# Designing a minibinder against a bdelloid ubiquinol-cytochrome c reductase hinge protein

The target is the ubiquinol-cytochrome c reductase hinge domain-containing protein from Bdelloidea.

Target sequence: MGIGGHKYHFNEAHIEKEMKGIGDTDPLTKLKEVCGNEPACDHYKQRLQQCTDRVNSKPWTKETCNEELLDFLHCVDECWSPHIFKYLK

Starting binder: QKFSFKKNNEEKKYFIAALLLFDKSLYKLMRKIRRLRDVDERREELEKVFEEALKKAGEFHKAFNSAPDYKEPIEEAKEFIKRIEIVIKQV

Structure prediction before any mutation:
Amino acid sequence: MGIGGHKYHFNEAHIEKEMKGIGDTDPLTKLKEVCGNEPACDHYKQRLQQCTDRVNSKPWTKETCNEELLDFLHCVDECWSPHIFKYLK
Amino acid sequence: QKFSFKKNNEEKKYFIAALLLFDKSLYKLMRKIRRLRDVDERREELEKVFEEALKKAGEFHKAFNSAPDYKEPIEEAKEFIKRIEIVIKQV
């Protein structure tokens, strides 16, 4: 299911509906976009945005948002990976 | 003569598999670094590999969209997976 024991509940019907409407455009780019908007990834997206805003508000900091970014990336990867191979025929 | 090959789709499949393994390895490395004590002598080496790998993650995800040939990205991803595995084993 997911790495690290987390369960993600993606709206699979909505993802497939969005992918039917794109024709011959690059399927991985579109899947990442659709998956990035999945409610299951919203928590990670918000944490990433909050970190980005915090870091940008400081004149300088050693803080990075790498952990938040990878948490979000992991969620998005779990979303698109089961779908991508059917578009590569 | 001209041969009909499914080469681009086969290479895309291999690249996607390598990319997913790379992303999983990168995530695992990040978690290992977060578990290290601040004074751990191994932290600096792991963080260096992590920063290099994170930069490559952006390049690899771009390559799928734009590359006509995936051989070099596939080999780079595989090499970085090996580098990540080596440093992870140190902790």

Every structure and binding effect described here is a computed prediction, not a measurement.

## K12M/I16Y/L54E

In the starting binder, our first incumbent, Lys12 has no steady target contact. Ile16 sits against target Trp80, Ile84, Phe85 and Leu88, and Leu54 against target Asn66 and Leu70.

The calculation strongly disfavors this variant and cannot place it reliably. Crowding a hydrophobic patch with tyrosine or putting a charge beside target Leu70 could each be costly, but the effects cannot be separated.

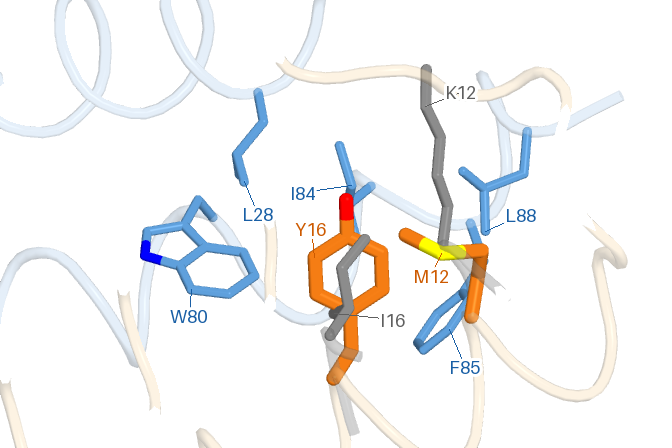
I16Y and K12M near target Leu28, Trp80, Ile84, Phe85 and Leu88, with old side chains gray, new ones orange and target residues blue. Dashes in these pictures mark polar contacts in a single prediction; a bond that most other predictions lack is treated as absent in the text.

## F50Y

Phe50, on the binder's second helix, rests against target Asn66 and Leu70.

Tyrosine is predicted to weaken binding sharply, and no dependable pose emerges. The only addition is a hydroxyl, so the site may lack either room or a hydrogen-bonding partner for it.

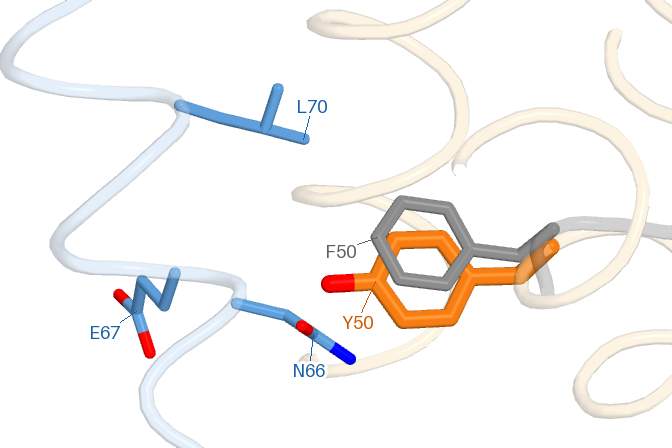
F50Y, overlaid on the earlier design's pose, with target Asn66, Glu67 and Leu70.

## F50M

The same binder phenylalanine, next to target Asn66 and Leu70, now becomes methionine.

This change is predicted to strengthen binding, and the variant becomes the incumbent. Met50 keeps only the contact with target Leu70, while binder Leu54 now reaches target Leu69. A slim, flexible, nonpolar chain probably lets the helix settle better than either aromatic ring does.

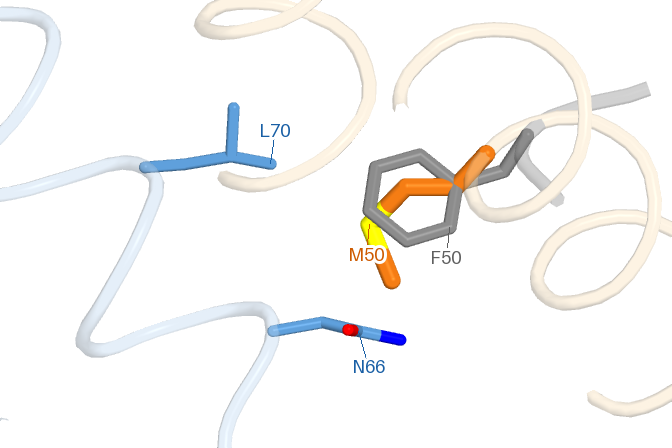
F50M beside target Asn66 and Leu70.

## N9E/L26I/E51F

Binder Asn9 touches target Leu88 and hydrogen-bonds to the backbone of target Lys89. Binder Leu26 contacts target Leu70, and binder Glu51 hydrogen-bonds to target Asn66.

Predicted binding is much weaker. Ile26 retains its contact, but Glu9 and Phe51 only graze their former partners, and binder His61 stops resting against target Lys32. The lost hydrogen bonds are plausible culprits, though no change is isolated here.

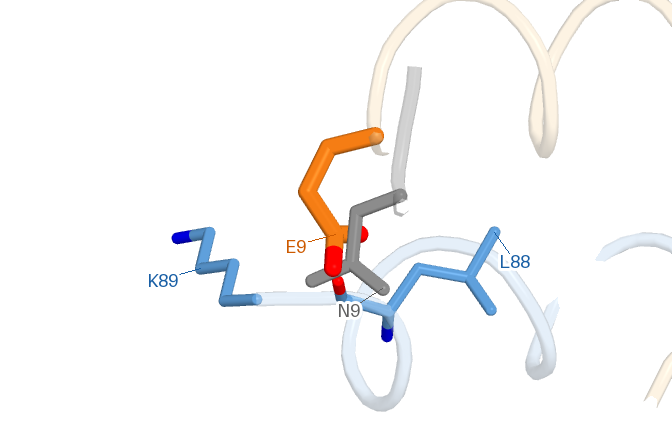
N9E with target Leu88 and Lys89.

## L54I

Binder Leu54 lies against target Asn66, Leu69 and Leu70. Isoleucine has the same size but branches closer to the backbone.

The calculation favors the change, so Ile54 joins Met50 in the incumbent. It touches target Asn66 and Leu70 but gives up Leu69. The contacts alone do not explain the gain, which may reflect a better-fitting shape.

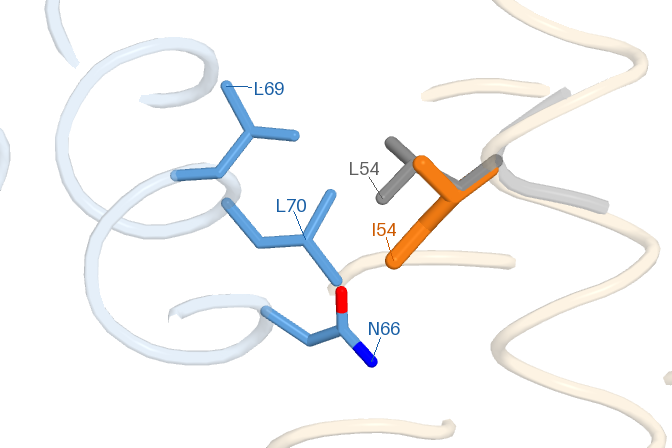
L54I among target Asn66, Leu69 and Leu70.

## N9L

In the current model, binder Asn9 only brushes target Leu88.

Leucine here is heavily disfavored by the calculation. Yet Leu9 makes firmer contact with target Leu88, binder Phe5 reaches target Lys89, and binder Met50 meets target Asn66. These additions do not account for the result. Asparagine's ability to bond to the target backbone, seen in earlier models, may matter more than extra nonpolar surface.

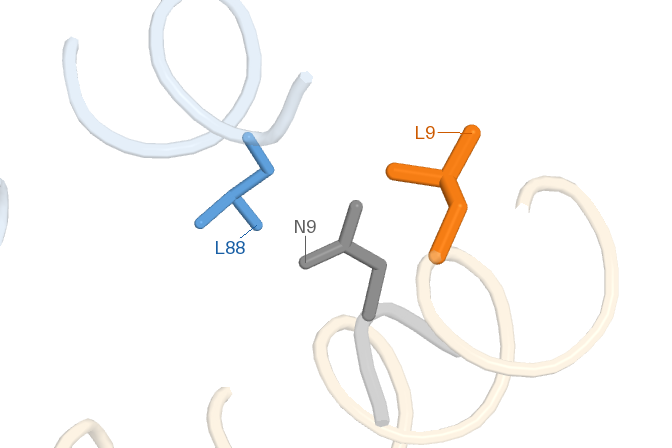
N9L next to target Leu88.

## K13Y/L26Y/H61Y

Binder Lys13 lies along target Phe85 and Leu88, and binder Leu26 touches target Leu70. Binder His61 both rests against and hydrogen-bonds to target Lys32.

The tyrosines together are predicted to weaken binding greatly, leaving the binder's placement uncertain. Their bulk may be too much for the interface, but no single position can be blamed.

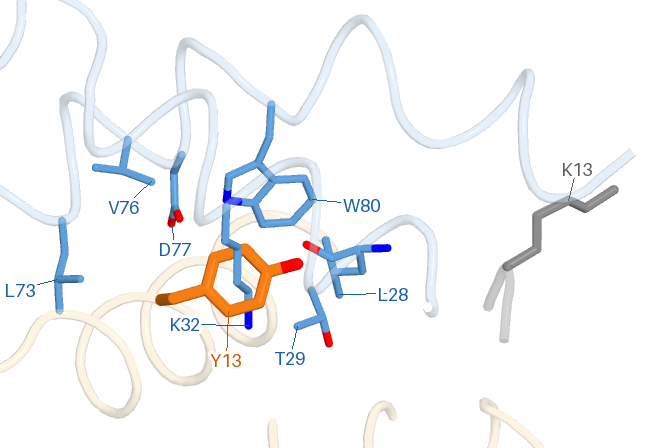
K13Y, superimposed on the earlier design's pose, with target Leu28, Thr29, Lys32, Leu73, Val76, Asp77 and Trp80.

## L20H/Y27Q/R34N

These changes run along the binder's first helix. Leu20 contacts target Trp80 and Ser81. Tyr27 touches target Leu70, Asp71 and His74, with a hydrogen bond to Asp71, while Arg34 forms salt bridges with target Glu67 and Asp71.

The calculation comes out firmly against this variant and yields no trustworthy complex. It removes both nonpolar surface and a positive charge facing acidic residues, and either loss could contribute.

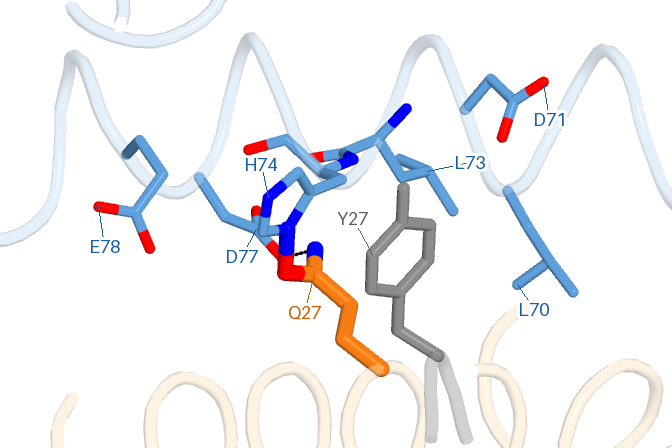
Y27Q with target Leu70, Asp71, Leu73, His74, Asp77 and Glu78.

## Y27I

Binder Tyr27 changes alone this time, from its place against target Leu70, Asp71 and His74, where it hydrogen-bonds to Asp71.

The result is a large predicted weakening of binding. Ile27 holds on to target His74 only, although binder Asp23 gains contact with target Leu73. In this background, the smaller side chain apparently cannot replace the ring's reach and hydrogen bond.

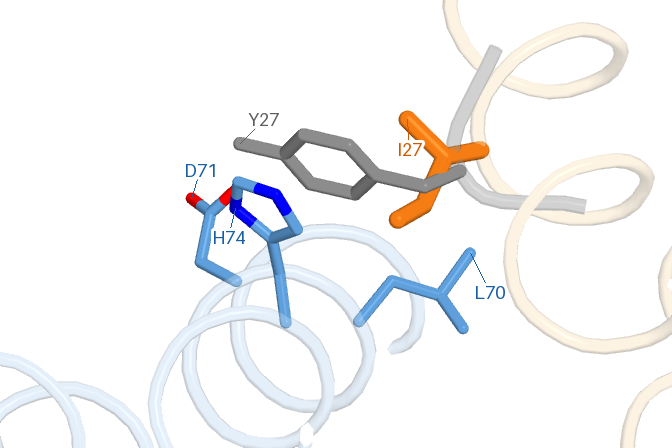
Y27I near target Leu70, Asp71 and His74.

## K56L

Lys56, on the binder's second helix, makes no consistent contact with the target.

Leucine is strongly disfavored, and the calculation no longer settles on a pose. Interface contacts offer no explanation. The lysine might support the binder's own fold or its charge balance.

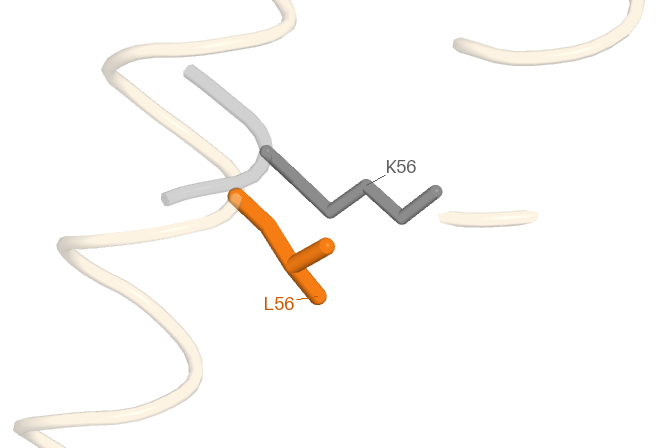
K56L, with no target residue close enough to be drawn.

## I16V/D23Q/L26M

Binder Ile16 nestles against target Trp80, Ile84, Phe85 and Leu88. Binder Asp23 touches the like-charged target Asp77, and binder Leu26 meets target Leu70.

This combination is predicted to weaken binding substantially. The binder shifts, with Val16 keeping only target Phe85 and Leu88, Gln23 skimming target Asp77 and Trp80, and Met26 finding no steady partner. Binder Leu20 gains target Phe85, but binder Tyr27 loses target Asp71, hydrogen bond included. Any relief of charge repulsion seems outweighed by the poorer fit.

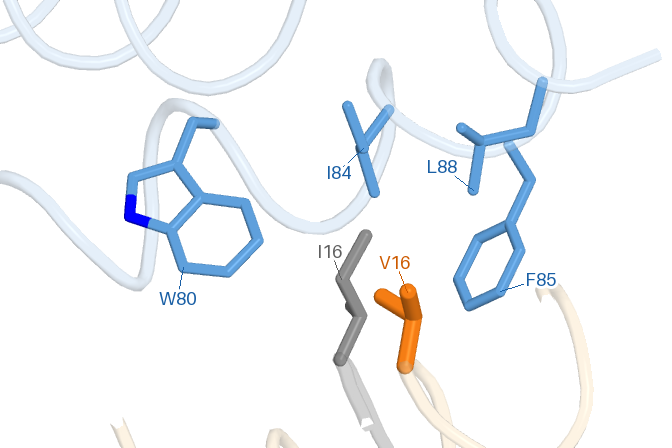
I16V against target Trp80, Ile84, Phe85 and Leu88.

## L19M/Y27I/F64Y

Binder Leu19 has no lasting target contact. Binder Tyr27 still touches target Leu70, Asp71 and His74 and hydrogen-bonds to Asp71, while binder Phe64 sits against target Asp26 and Leu28.

Together these changes are predicted to strengthen binding, and all are carried into the incumbent. Met19 reaches target Leu28 and Trp80, Ile27 touches target Ile3 and His74, and Tyr64 keeps the phenylalanine's contacts while adding a hydrogen bond to target Asp26.

Elsewhere, binder Ile16, Asp23 and Met30 gain target Leu28, Leu73 and Asn66, respectively. Binder Ile54 loses target Leu70, and binder His61 no longer leans on target Lys32. Since Y27I alone was strongly disfavored, one or both accompanying changes probably compensate for it or alter its fit.

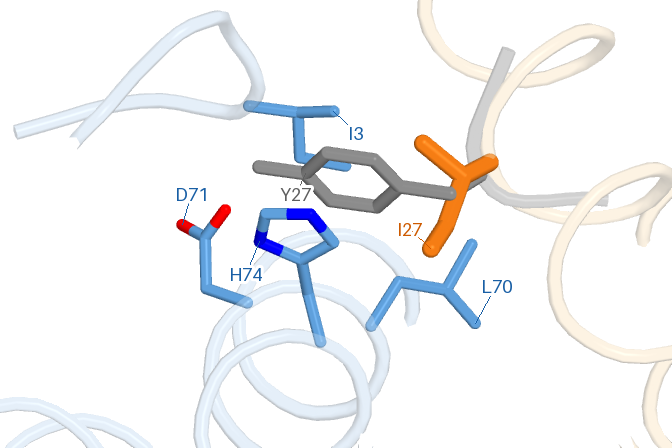
Y27I with target Ile3, Leu70, Asp71 and His74.

## L20H

Binder Leu20 sits against target Asp77, Trp80 and Ser81.

With histidine there, predicted binding weakens steeply. His20 keeps the same neighbors, but the pose moves: binder Met19 loses target Leu28 and Trp80, and binder Asn9 loses target Leu88. A rigid, polar ring probably seats poorly here and displaces the helix, which could also have affected the earlier variant containing L20H.

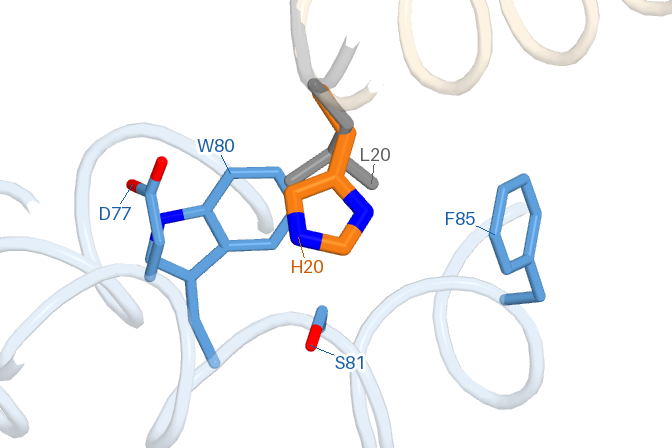
L20H with target Asp77, Trp80, Ser81 and Phe85.

## I27L

Binder Ile27 contacts target Ile3 and His74, and this change simply moves its branch point.

The calculation disfavors leucine by a wide margin and gives no reliable placement. Because the two residues are equally large and similarly hydrophobic, shape is the likely issue.

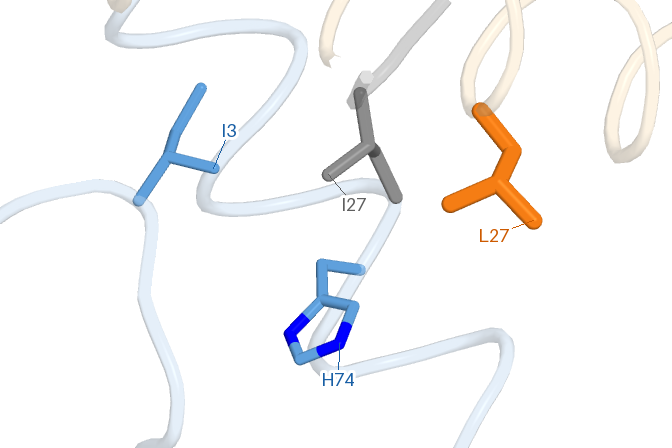
I27L, laid over the earlier design's pose, with target Ile3 and His74.

## K13M

Binder Lys13 stretches across target Phe85 and Leu88.

Methionine is predicted to weaken binding severely, with the pose left unresolved. It could supply similar nonpolar contact, so the missing positive charge may be responsible, although no salt bridge to the target supports that idea.

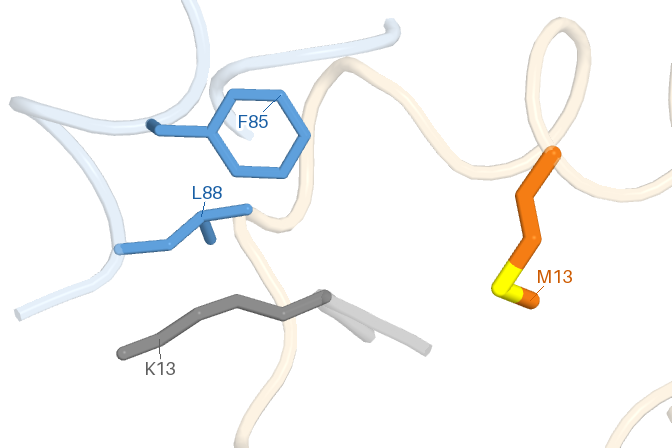
K13M, placed on the earlier design's pose, with target Phe85 and Leu88.

## L26M

Binder Leu26 rests on target Leu70.

Predicted binding is essentially unchanged, so the incumbent stays. Met26 preserves that contact, and binder Ile54 picks up target Leu69. Either flexible nonpolar residue seems adequate, suggesting that L26M was not the main problem in I16V/D23Q/L26M, although the background differs.

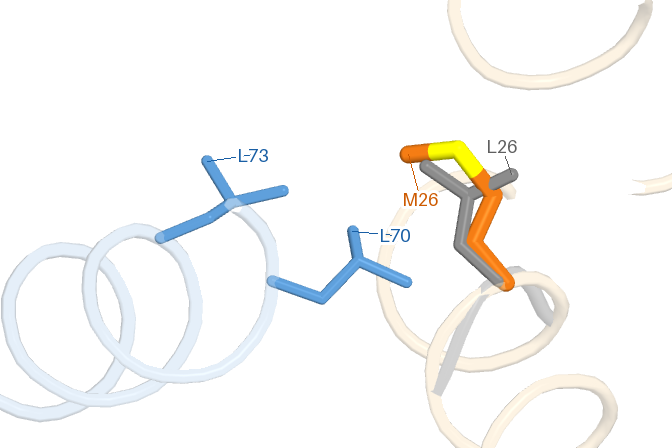
L26M beside target Leu70 and Leu73.

## The final design

The best design overall carries L19M/Y27I/F50M/L54I/F64Y. It has a confidently modelled interface and is predicted to bind far more strongly than the starting binder.

Final binder: QKFSFKKNNEEKKYFIAAMLLFDKSLIKLMRKIRRLRDVDERREELEKVMEEAIKKAGEFHKAYNSAPDYKEPIEEAKEFIKRIEIVIKQV

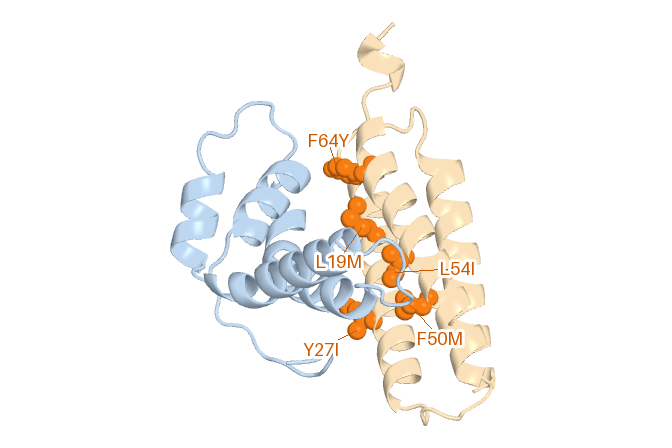
The final complex, with the target pale blue, the binder pale orange and side chains that differ from the start as orange spheres.

## What this target wants from a binder

The predictions favor nonpolar side chains over the target patch formed by Leu28, Trp80, Ile84, Phe85 and Leu88. Binder Ile16, Met19 and Leu20 cover much of it, with Lys13 alongside. Histidine at binder position 20 and methionine at 13 are each disfavored.

Around target Asn66 and Leu70, the calculation prefers binder Met50 to either aromatic tried, and Ile54 to leucine. Binder position 26 accepts leucine or methionine. Position 27, facing target His74, depends on context: isoleucine is favored only in company with L19M/F64Y, and leucine cannot then replace it.

Polar contacts complete the modelled interface. Binder Lys12 and Arg34 form salt bridges with target Asp26 and Glu67, respectively. Binder Glu51, His61 and Tyr64 hydrogen-bond to target Asn66, Lys32 and Asp26 in that order, while binder Asn9 and Arg31 bond to the backbone of target Lys89 and Gly4. Most of these are never tested individually.

Avoid adding hydrophobicity indiscriminately, since N9L, K13M and K56L are all predicted to weaken binding greatly, even though position 56 lies off the interface. The predictions favor well-fitted aliphatic side chains in the center, with polar and charged residues retained around them.